# A nanobody interface on a salmonid F5/8 type C domain protein

The starting design was a 116-residue nanobody, set against an F5/8 type C domain-containing protein from Salmonidae.

Target sequence: MFLLLSRCAWLSKFQDNSQWIQIDLQDVGVVSGILTQGRCDADEWLTKYSVQYRTDQNLNWIYYKDQTGNNRVFYGNSDRSSSVQNLLRPPIVARYVRLLPLGWHTRIALRMELLMCMSKCT

Starting design: QVQLQESGGGLVQAGGSLRLSCVASGRTISDAVMVWFRQAPGKERKFVAAILGRRRWYAESVKGRFTISRDNAKNTVHLQMNSLKPEDTAVYYCHSFDEYESEDYWGKGTQVTVSS

Predicted complex (target, then binder):
Amino acid sequence: MFLLLSRCAWLSKFQDNSQWIQIDLQDVGVVSGILTQGRCDADEWLTKYSVQYRTDQNLNWIYYKDQTGNNRVFYGNSDRSSSVQNLLRPPIVARYVRLLPLGWHTRIALRMELLMCMSKCT
Amino acid sequence: QVQLQESGGGLVQAGGSLRLSCVASGRTISDAVMVWFRQAPGKERKFVAAILGRRRWYAESVKGRFTISRDNAKNTVHLQMNSLKPEDTAVYYCHSFDEYESEDYWGKGTQVTVSS
């Protein structure tokens, strides 16, 4: 599990647009959303990100697109503690989901969870 | 390029059945993720069912009534819809994403109308 070691956030090594955080769901599933929080012990958080996904580590990443065909920009946190939910509409089928930071306050830092389409798949 | 074409929609009475087909051209779908979505008028597209290899996923609203399947010889994905209800009325879309080309594709949709 990818957020547990830090207890208060995953932290990037550098603060630039080449960073990423990846979750391996262990098996392919239907992902309906993303939930993020900032760093619990510092005023550091991710404010904007894009999303890549794939079903297999040997295959190429697919960007989540907006209605114009461009990479969708998701707006994240504005404080360290509040949860921000971004729904994937439509949902995706994936095992690996990657967040690509596009903006941050002070440092790229987040806690994240994926919402699985188990009981409220729309 | 890659094209997806749905067929098999129509008008059916509640309790009836329909079988939708999605024929793919321009790529082999045997190892691809194939998904059915549906969209009722004025609403967002909703997930219905997906297939990857031998794995299948269904929305709770259709579980037990709909079955997704794939015919690799015909490069076709099917959606068998049984015990149809008026709330199943929608345009049904076939969707595939291609992890080799980093692209995704949508069909044009097929209308399903369930009357009571």

Nothing here was measured: the structures were computed, and every statement about binding is a prediction drawn from the modeled interface. Residues are numbered sequentially along each chain, not by an antibody scheme.

The nanobody used both its loops and its framework. V33 in CDR1 and L52 and W57 in CDR2 covered a patch formed by the target's V28, V30, T55 and V93, while R55 in CDR2 paired with the target's D27. CDR3 ran along the target from Y53 to I62. Framework residues F37, F47 and W106 gathered around the target's P90 and P91, and E44 formed a salt bridge with its R89. Each step made one mutation in the working design, the best found up to that point.

## CDR2 and CDR3 around the target's D27 and I62

The first step was G53R, at a CDR2 glycine with no consistent target contact. Predicted binding became stronger, and the mutation entered the working design. The arginine made no lasting contact either, so the gain had no direct explanation at the interface. An effect on the shape of the loop is possible.

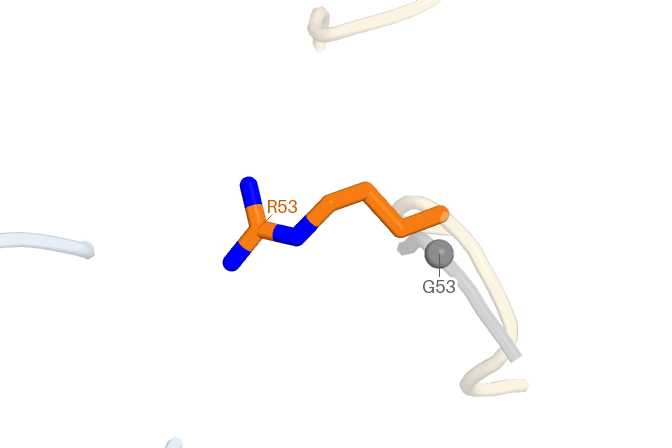
G53R is shown with the old residue gray and the new one orange; target residues, blue in these close-ups, are too distant to appear here. Here and below, any dashes link polar atoms that lie close in one sampled model; the text follows the consensus of the predictions, so the two can differ.

D98T replaced a CDR3 aspartate that only grazed the target's I62. Predicted binding was much weaker, and the mutation was dropped. The variant could not be placed reliably on the target, which suggested that the aspartate mattered for something besides its slight contact.

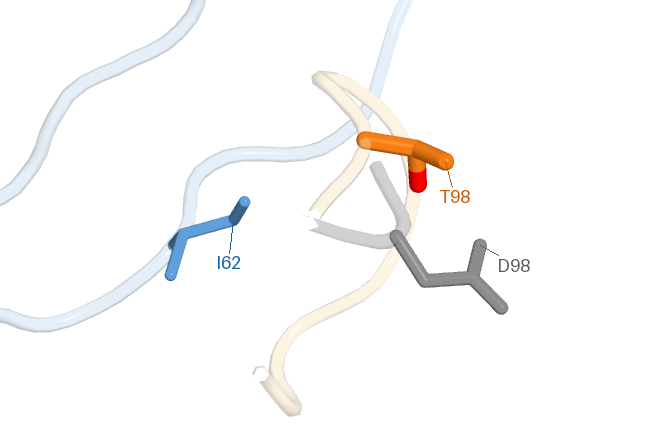
D98T is overlaid on the earlier pose, beside the target's I62.

Next door, F97I exchanged an aromatic ring lying against the target's Y53, I62 and V93 for a branched aliphatic chain. This too gave far weaker predicted binding. No dependable binding mode emerged, so hydrophobic character alone was evidently not enough at this position.

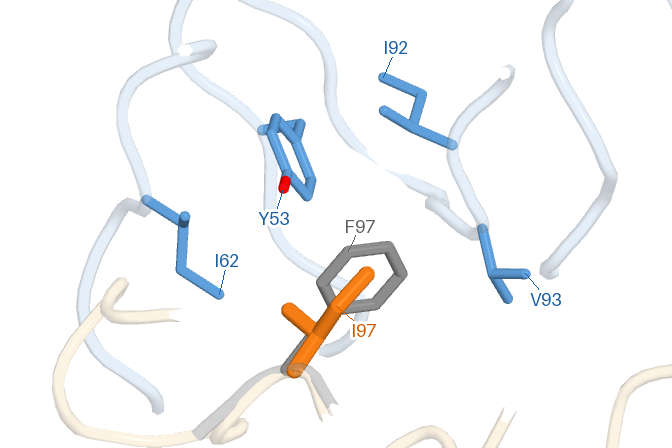
F97I is overlaid on the earlier pose, with the target's Y53, I62, I92 and V93.

F97V replaced the same phenylalanine, and its contacts with the target's Y53, I62 and V93, with a still smaller residue. Predicted binding was stronger, and valine was carried forward. It kept only the contact with I62, so the ring's wider reach was dispensable. A compact side chain may have let CDR3 settle more comfortably, but the contacts did not explain why valine and isoleucine, a single methylene apart, fared so differently.

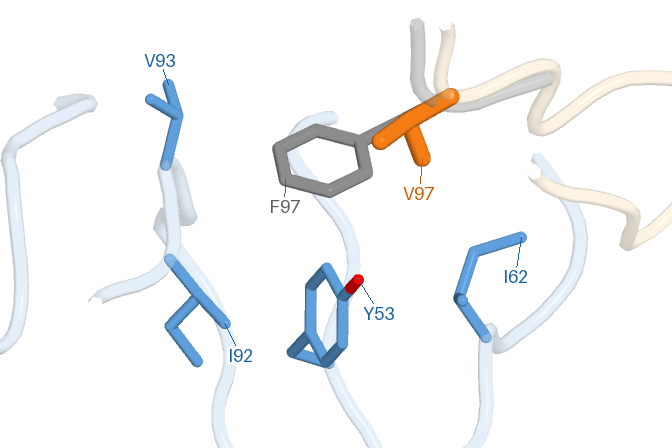
F97V is shown with the target's Y53, I62, I92 and V93.

In CDR2, R55Y substituted tyrosine for the arginine that formed a salt bridge with the target's D27. Predicted binding weakened sharply, and arginine stayed. The variant's position on the target was uncertain. Tyrosine can donate a hydrogen bond but has no positive charge, so loss of the ion pair was the likely cause.

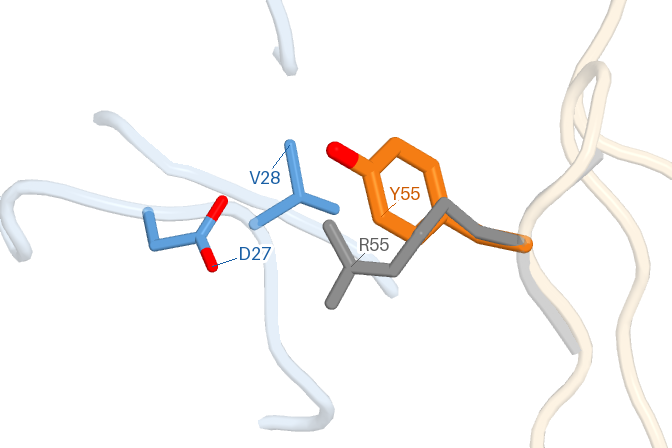
R55Y is overlaid on the earlier pose, near the target's D27 and V28.

## CDR3 along the target's R54 to K65

D98M put a flexible, nonpolar chain in place of the aspartate at the edge of the target's I62. The result was much weaker predicted binding, and it was not kept. Methionine still only brushed I62, while the nanobody shifted and its F37 lost contact with the target's P91. A substitution in CDR3 thus appeared to disturb the seating of the framework as well.

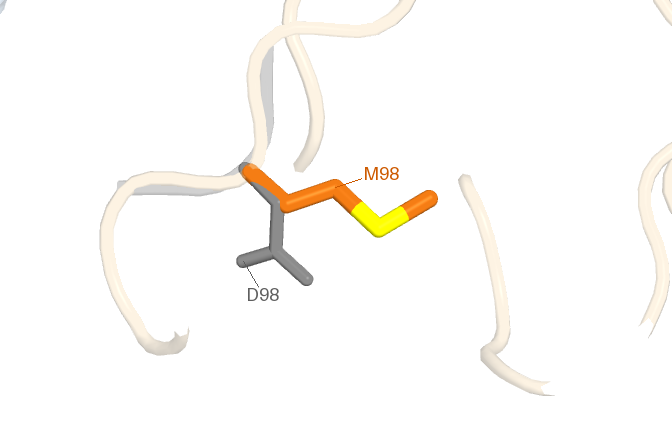
D98M is shown with no target residue near enough to be drawn.

E101D shortened a CDR3 glutamate that made marginal contact with the target's N60. Predicted binding was weaker, and glutamate remained. Aspartate had the same charge and the same faint contact, leaving the difference unexplained by the interface.

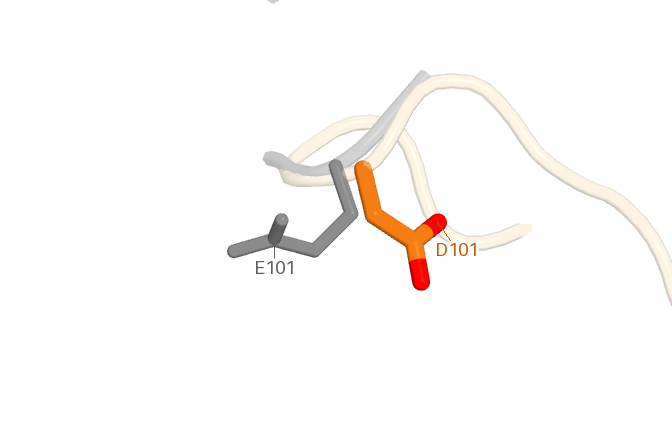
E101D is shown without target residues, none being within range.

E99Y altered a heavily engaged CDR3 residue. The glutamate rested against the target's R54, T55, L59 and I62, hydrogen-bonded to the side chain and backbone of T55, and used its own backbone to bond with N60. With tyrosine, predicted binding was far weaker, and the mutation was discarded. No trustworthy arrangement was found. A rigid ring probably could not reproduce the reach and hydrogen-bonding geometry of the carboxylate.

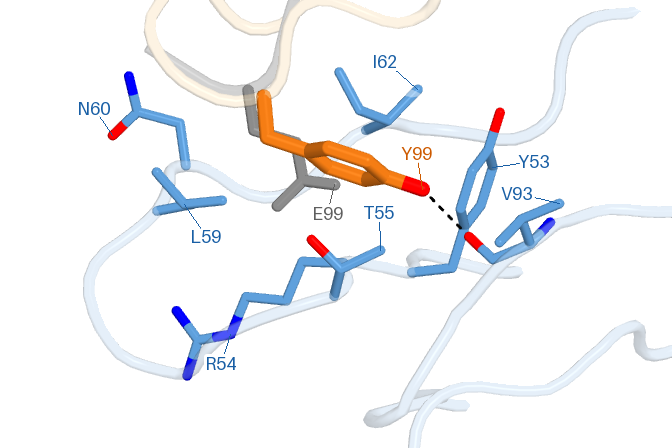
E99Y is shown among the target's Y53, R54, T55, L59, N60, I62 and V93.

S102R introduced a long, positive side chain at a CDR3 serine that, in the working design, hydrogen-bonded to the target's N60. Predicted binding fell steeply, so serine was retained. The complex could not be modeled with assurance, perhaps because arginine could not fit where a small hydroxyl had approached the target.

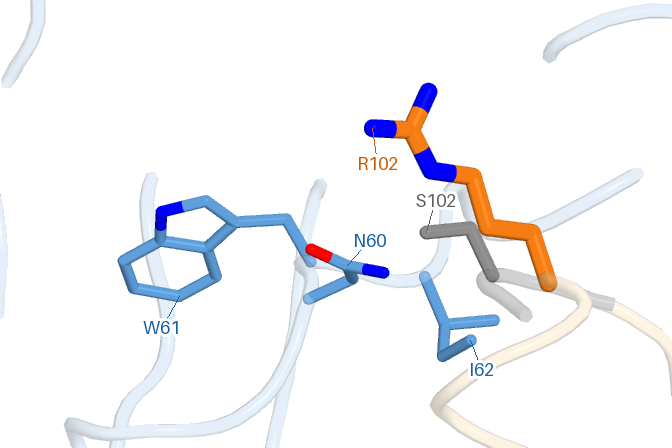
S102R is shown beside the target's N60, W61 and I62.

D98E lengthened the aspartate bordering the target's I62 while preserving its charge. Much weaker predicted binding followed, and the working design stood. The variant had no well-defined placement. With threonine, methionine and glutamate all disfavored, the position seemed to need aspartate's particular combination of short length and charge, possibly to shape CDR3.

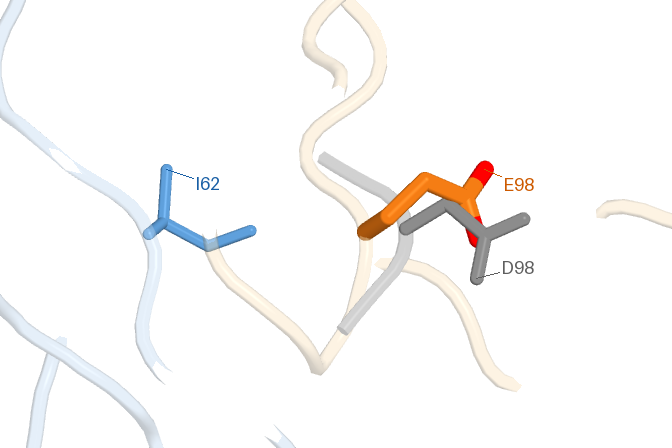
D98E is overlaid on the earlier pose, next to the target's I62.

S102F traded the serine, and its hydrogen bond to the target's N60, for a large hydrophobic ring. Predicted binding was far weaker, and the mutation was set aside. The nanobody adopted a different pose, with phenylalanine against the target's S32, L87, L88, R89 and P91. These contacts belonged to another binding mode, suggesting that the original one could not accommodate the ring.

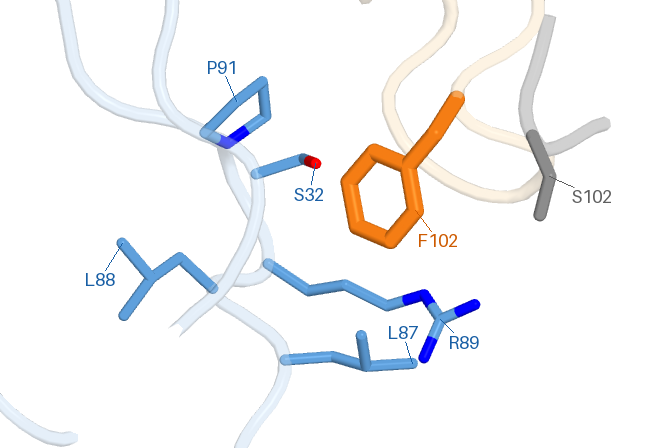
S102F is shown near the target's S32, L87, L88, R89 and P91, with the earlier binder overlaid on the new pose.

D104G removed a CDR3 carboxylate lying just within reach of the target's K65. The prediction was for much weaker binding, and aspartate stayed. The nanobody took up another orientation, in which glycine skimmed the target's C117. Both the lost attraction to lysine and the added backbone flexibility could have contributed.

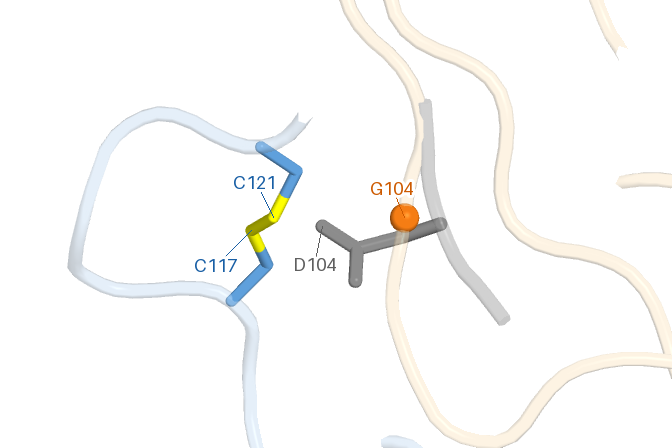
D104G is shown near the target's C117 and C121, with the earlier binder overlaid on the new pose.

V97G stripped away the binder side chain that rested on the target's I62. Predicted binding became far weaker, and valine was kept. The variant found no reliable seat. Glycine offers no hydrophobic side chain and loosens the backbone, so the benefit of going from phenylalanine to valine did not reflect a simple preference for smaller residues.

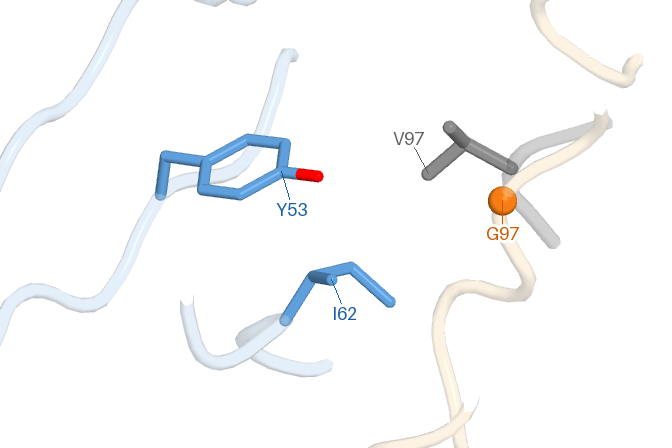
V97G is overlaid on the earlier pose, with the target's Y53 and I62.

D104H placed an imidazole ring where the aspartate lightly touched the target's K65. Here again predicted binding was much weaker, and the mutation was rejected. How the variant would sit remained unclear. Histidine and glycine differ greatly in size but both lack a negative charge, pointing to the attraction to K65 as the feature that mattered.

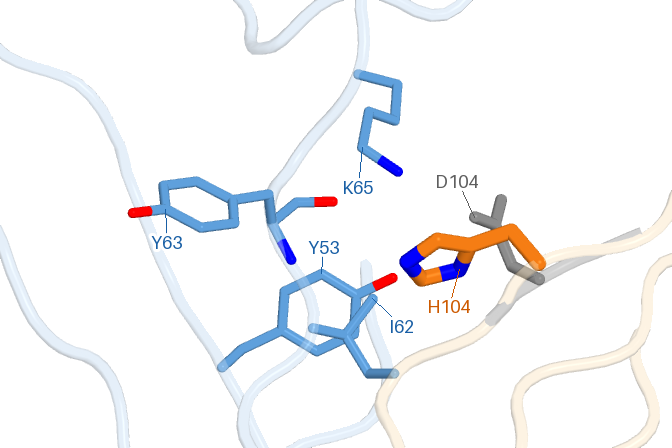
D104H is overlaid on the earlier pose, with the target's Y53, I62, Y63 and K65.

S102T added a methyl group to the serine bonded to the target's N60, keeping the hydroxyl. Predicted binding weakened greatly, and serine remained. No convincing complex was obtained. Together with arginine and phenylalanine, this suggested that the position tolerated little extra bulk, even when a hydrogen-bonding group was preserved.

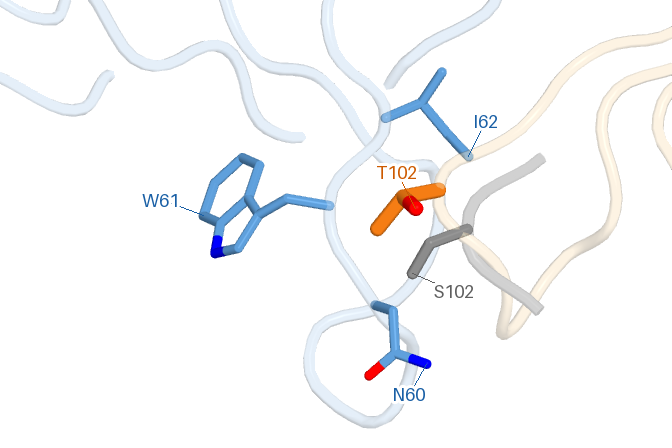
S102T is overlaid on the earlier pose, beside the target's N60, W61 and I62.

## The target's V28 patch and its neighboring loops

W57L reduced a CDR2 tryptophan that spanned the target's V28, V30 and V93. Predicted binding was stronger, and leucine joined the working design. It touched only V28, but its neighbors rearranged. The binder's V35 and F47 gained contact with the target's V93, and R55 came to lie against V28, while F47 left the target's P91 and C121. Removing the bulky indole probably allowed the surrounding side chains to close over the valine patch.

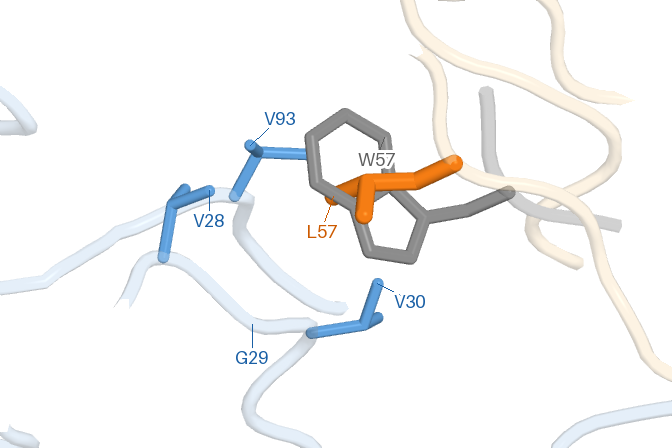
W57L is shown with the target's V28, G29, V30 and V93.

E99S shortened the CDR3 glutamate, which still contacted the target's R54, T55, L59, N60 and I62 and by now also hydrogen-bonded to the backbone of D56. Predicted binding was much weaker, so glutamate was retained. Serine made only glancing contact with N60 and I62. Although the binder's V33 gained contact with the target's T55, its R55 and L57 came away from V28, and D104 lost the salt bridge it had formed with K65. The glutamate therefore seemed to anchor the wider interface, through a reach and charge that neither serine nor tyrosine supplied.

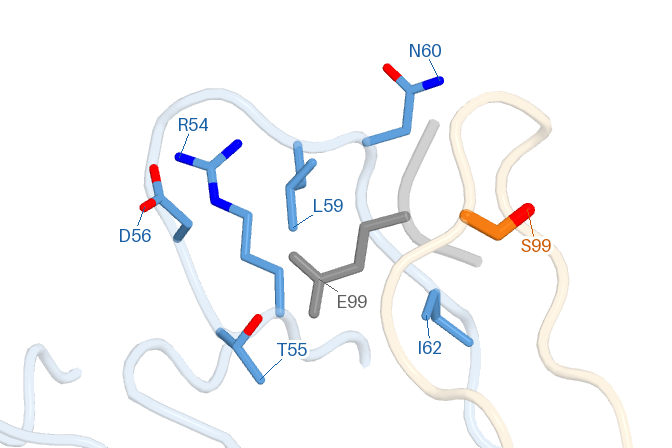
E99S is shown with the target's R54, T55, D56, L59, N60 and I62.

R55K swapped one positive residue for another in CDR2, where arginine paired with the target's D27 and lay against V28. Predicted binding was essentially unchanged, and the working design kept arginine. Lysine preserved both interactions and added a hydrogen bond to the backbone of V28, without evident benefit. Set beside the tyrosine result, this suggested that the position needed a positive charge on a long, flexible chain.

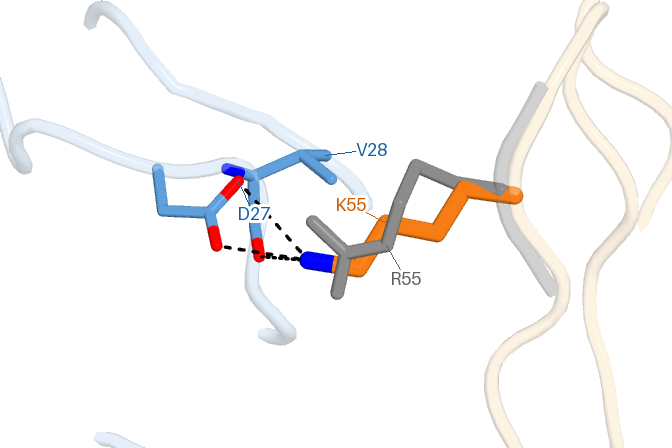
R55K is shown with the target's D27 and V28.

## The complex as a whole

The best design combined G53R, F97V and W57L. Its interface was modeled with confidence, and its predicted binding was much stronger than that of the starting design.

Final design: QVQLQESGGGLVQAGGSLRLSCVASGRTISDAVMVWFRQAPGKERKFVAAILRRRRLYAESVKGRFTISRDNAKNTVHLQMNSLKPEDTAVYYCHSVDEYESEDYWGKGTQVTVSS

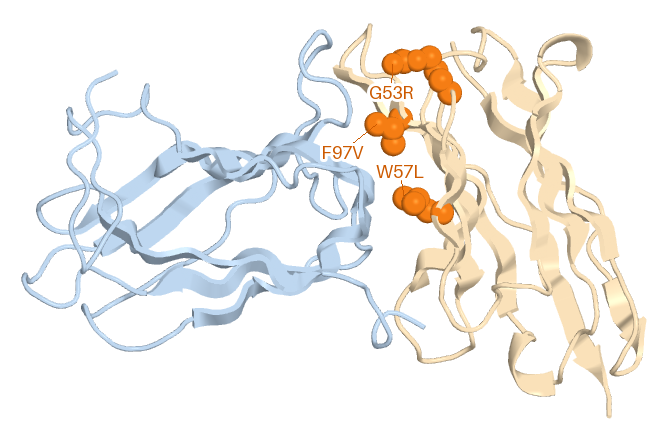
The final complex is shown with the target pale blue, the binder pale orange and the side chains that differ from the start as orange spheres.

The predictions favored a binder anchored by glutamate at position 99, hydrogen-bonded to the target's T55 to N60 loop. On either side, they favored complementary charges: arginine or lysine at binder position 55 for the target's D27, and aspartate at 104 for its K65. Hydrophobic contacts were best made by moderately sized side chains, with valine at 97 against the target's I62 and leucine at 57 against its V28. The binder's V33, V35 and F47 covered the target's V93, F37 and W106 met its P90, and E44 paired with its R89, although these binder positions were never varied.

Several preferences were less obvious from the contacts. The predictions favored aspartate at binder position 98, glutamate at 101 and arginine at 53, despite little or no contact, and a small serine at 102, which in the final model bonded to the backbone of the target's W61. They argued against removing the charges at 55, 99 or 104, enlarging 102, or placing glycine or isoleucine at 97. Within CDR3, even conservative substitutions could be costly, and a side chain that touched more of the target did not necessarily give stronger predicted binding.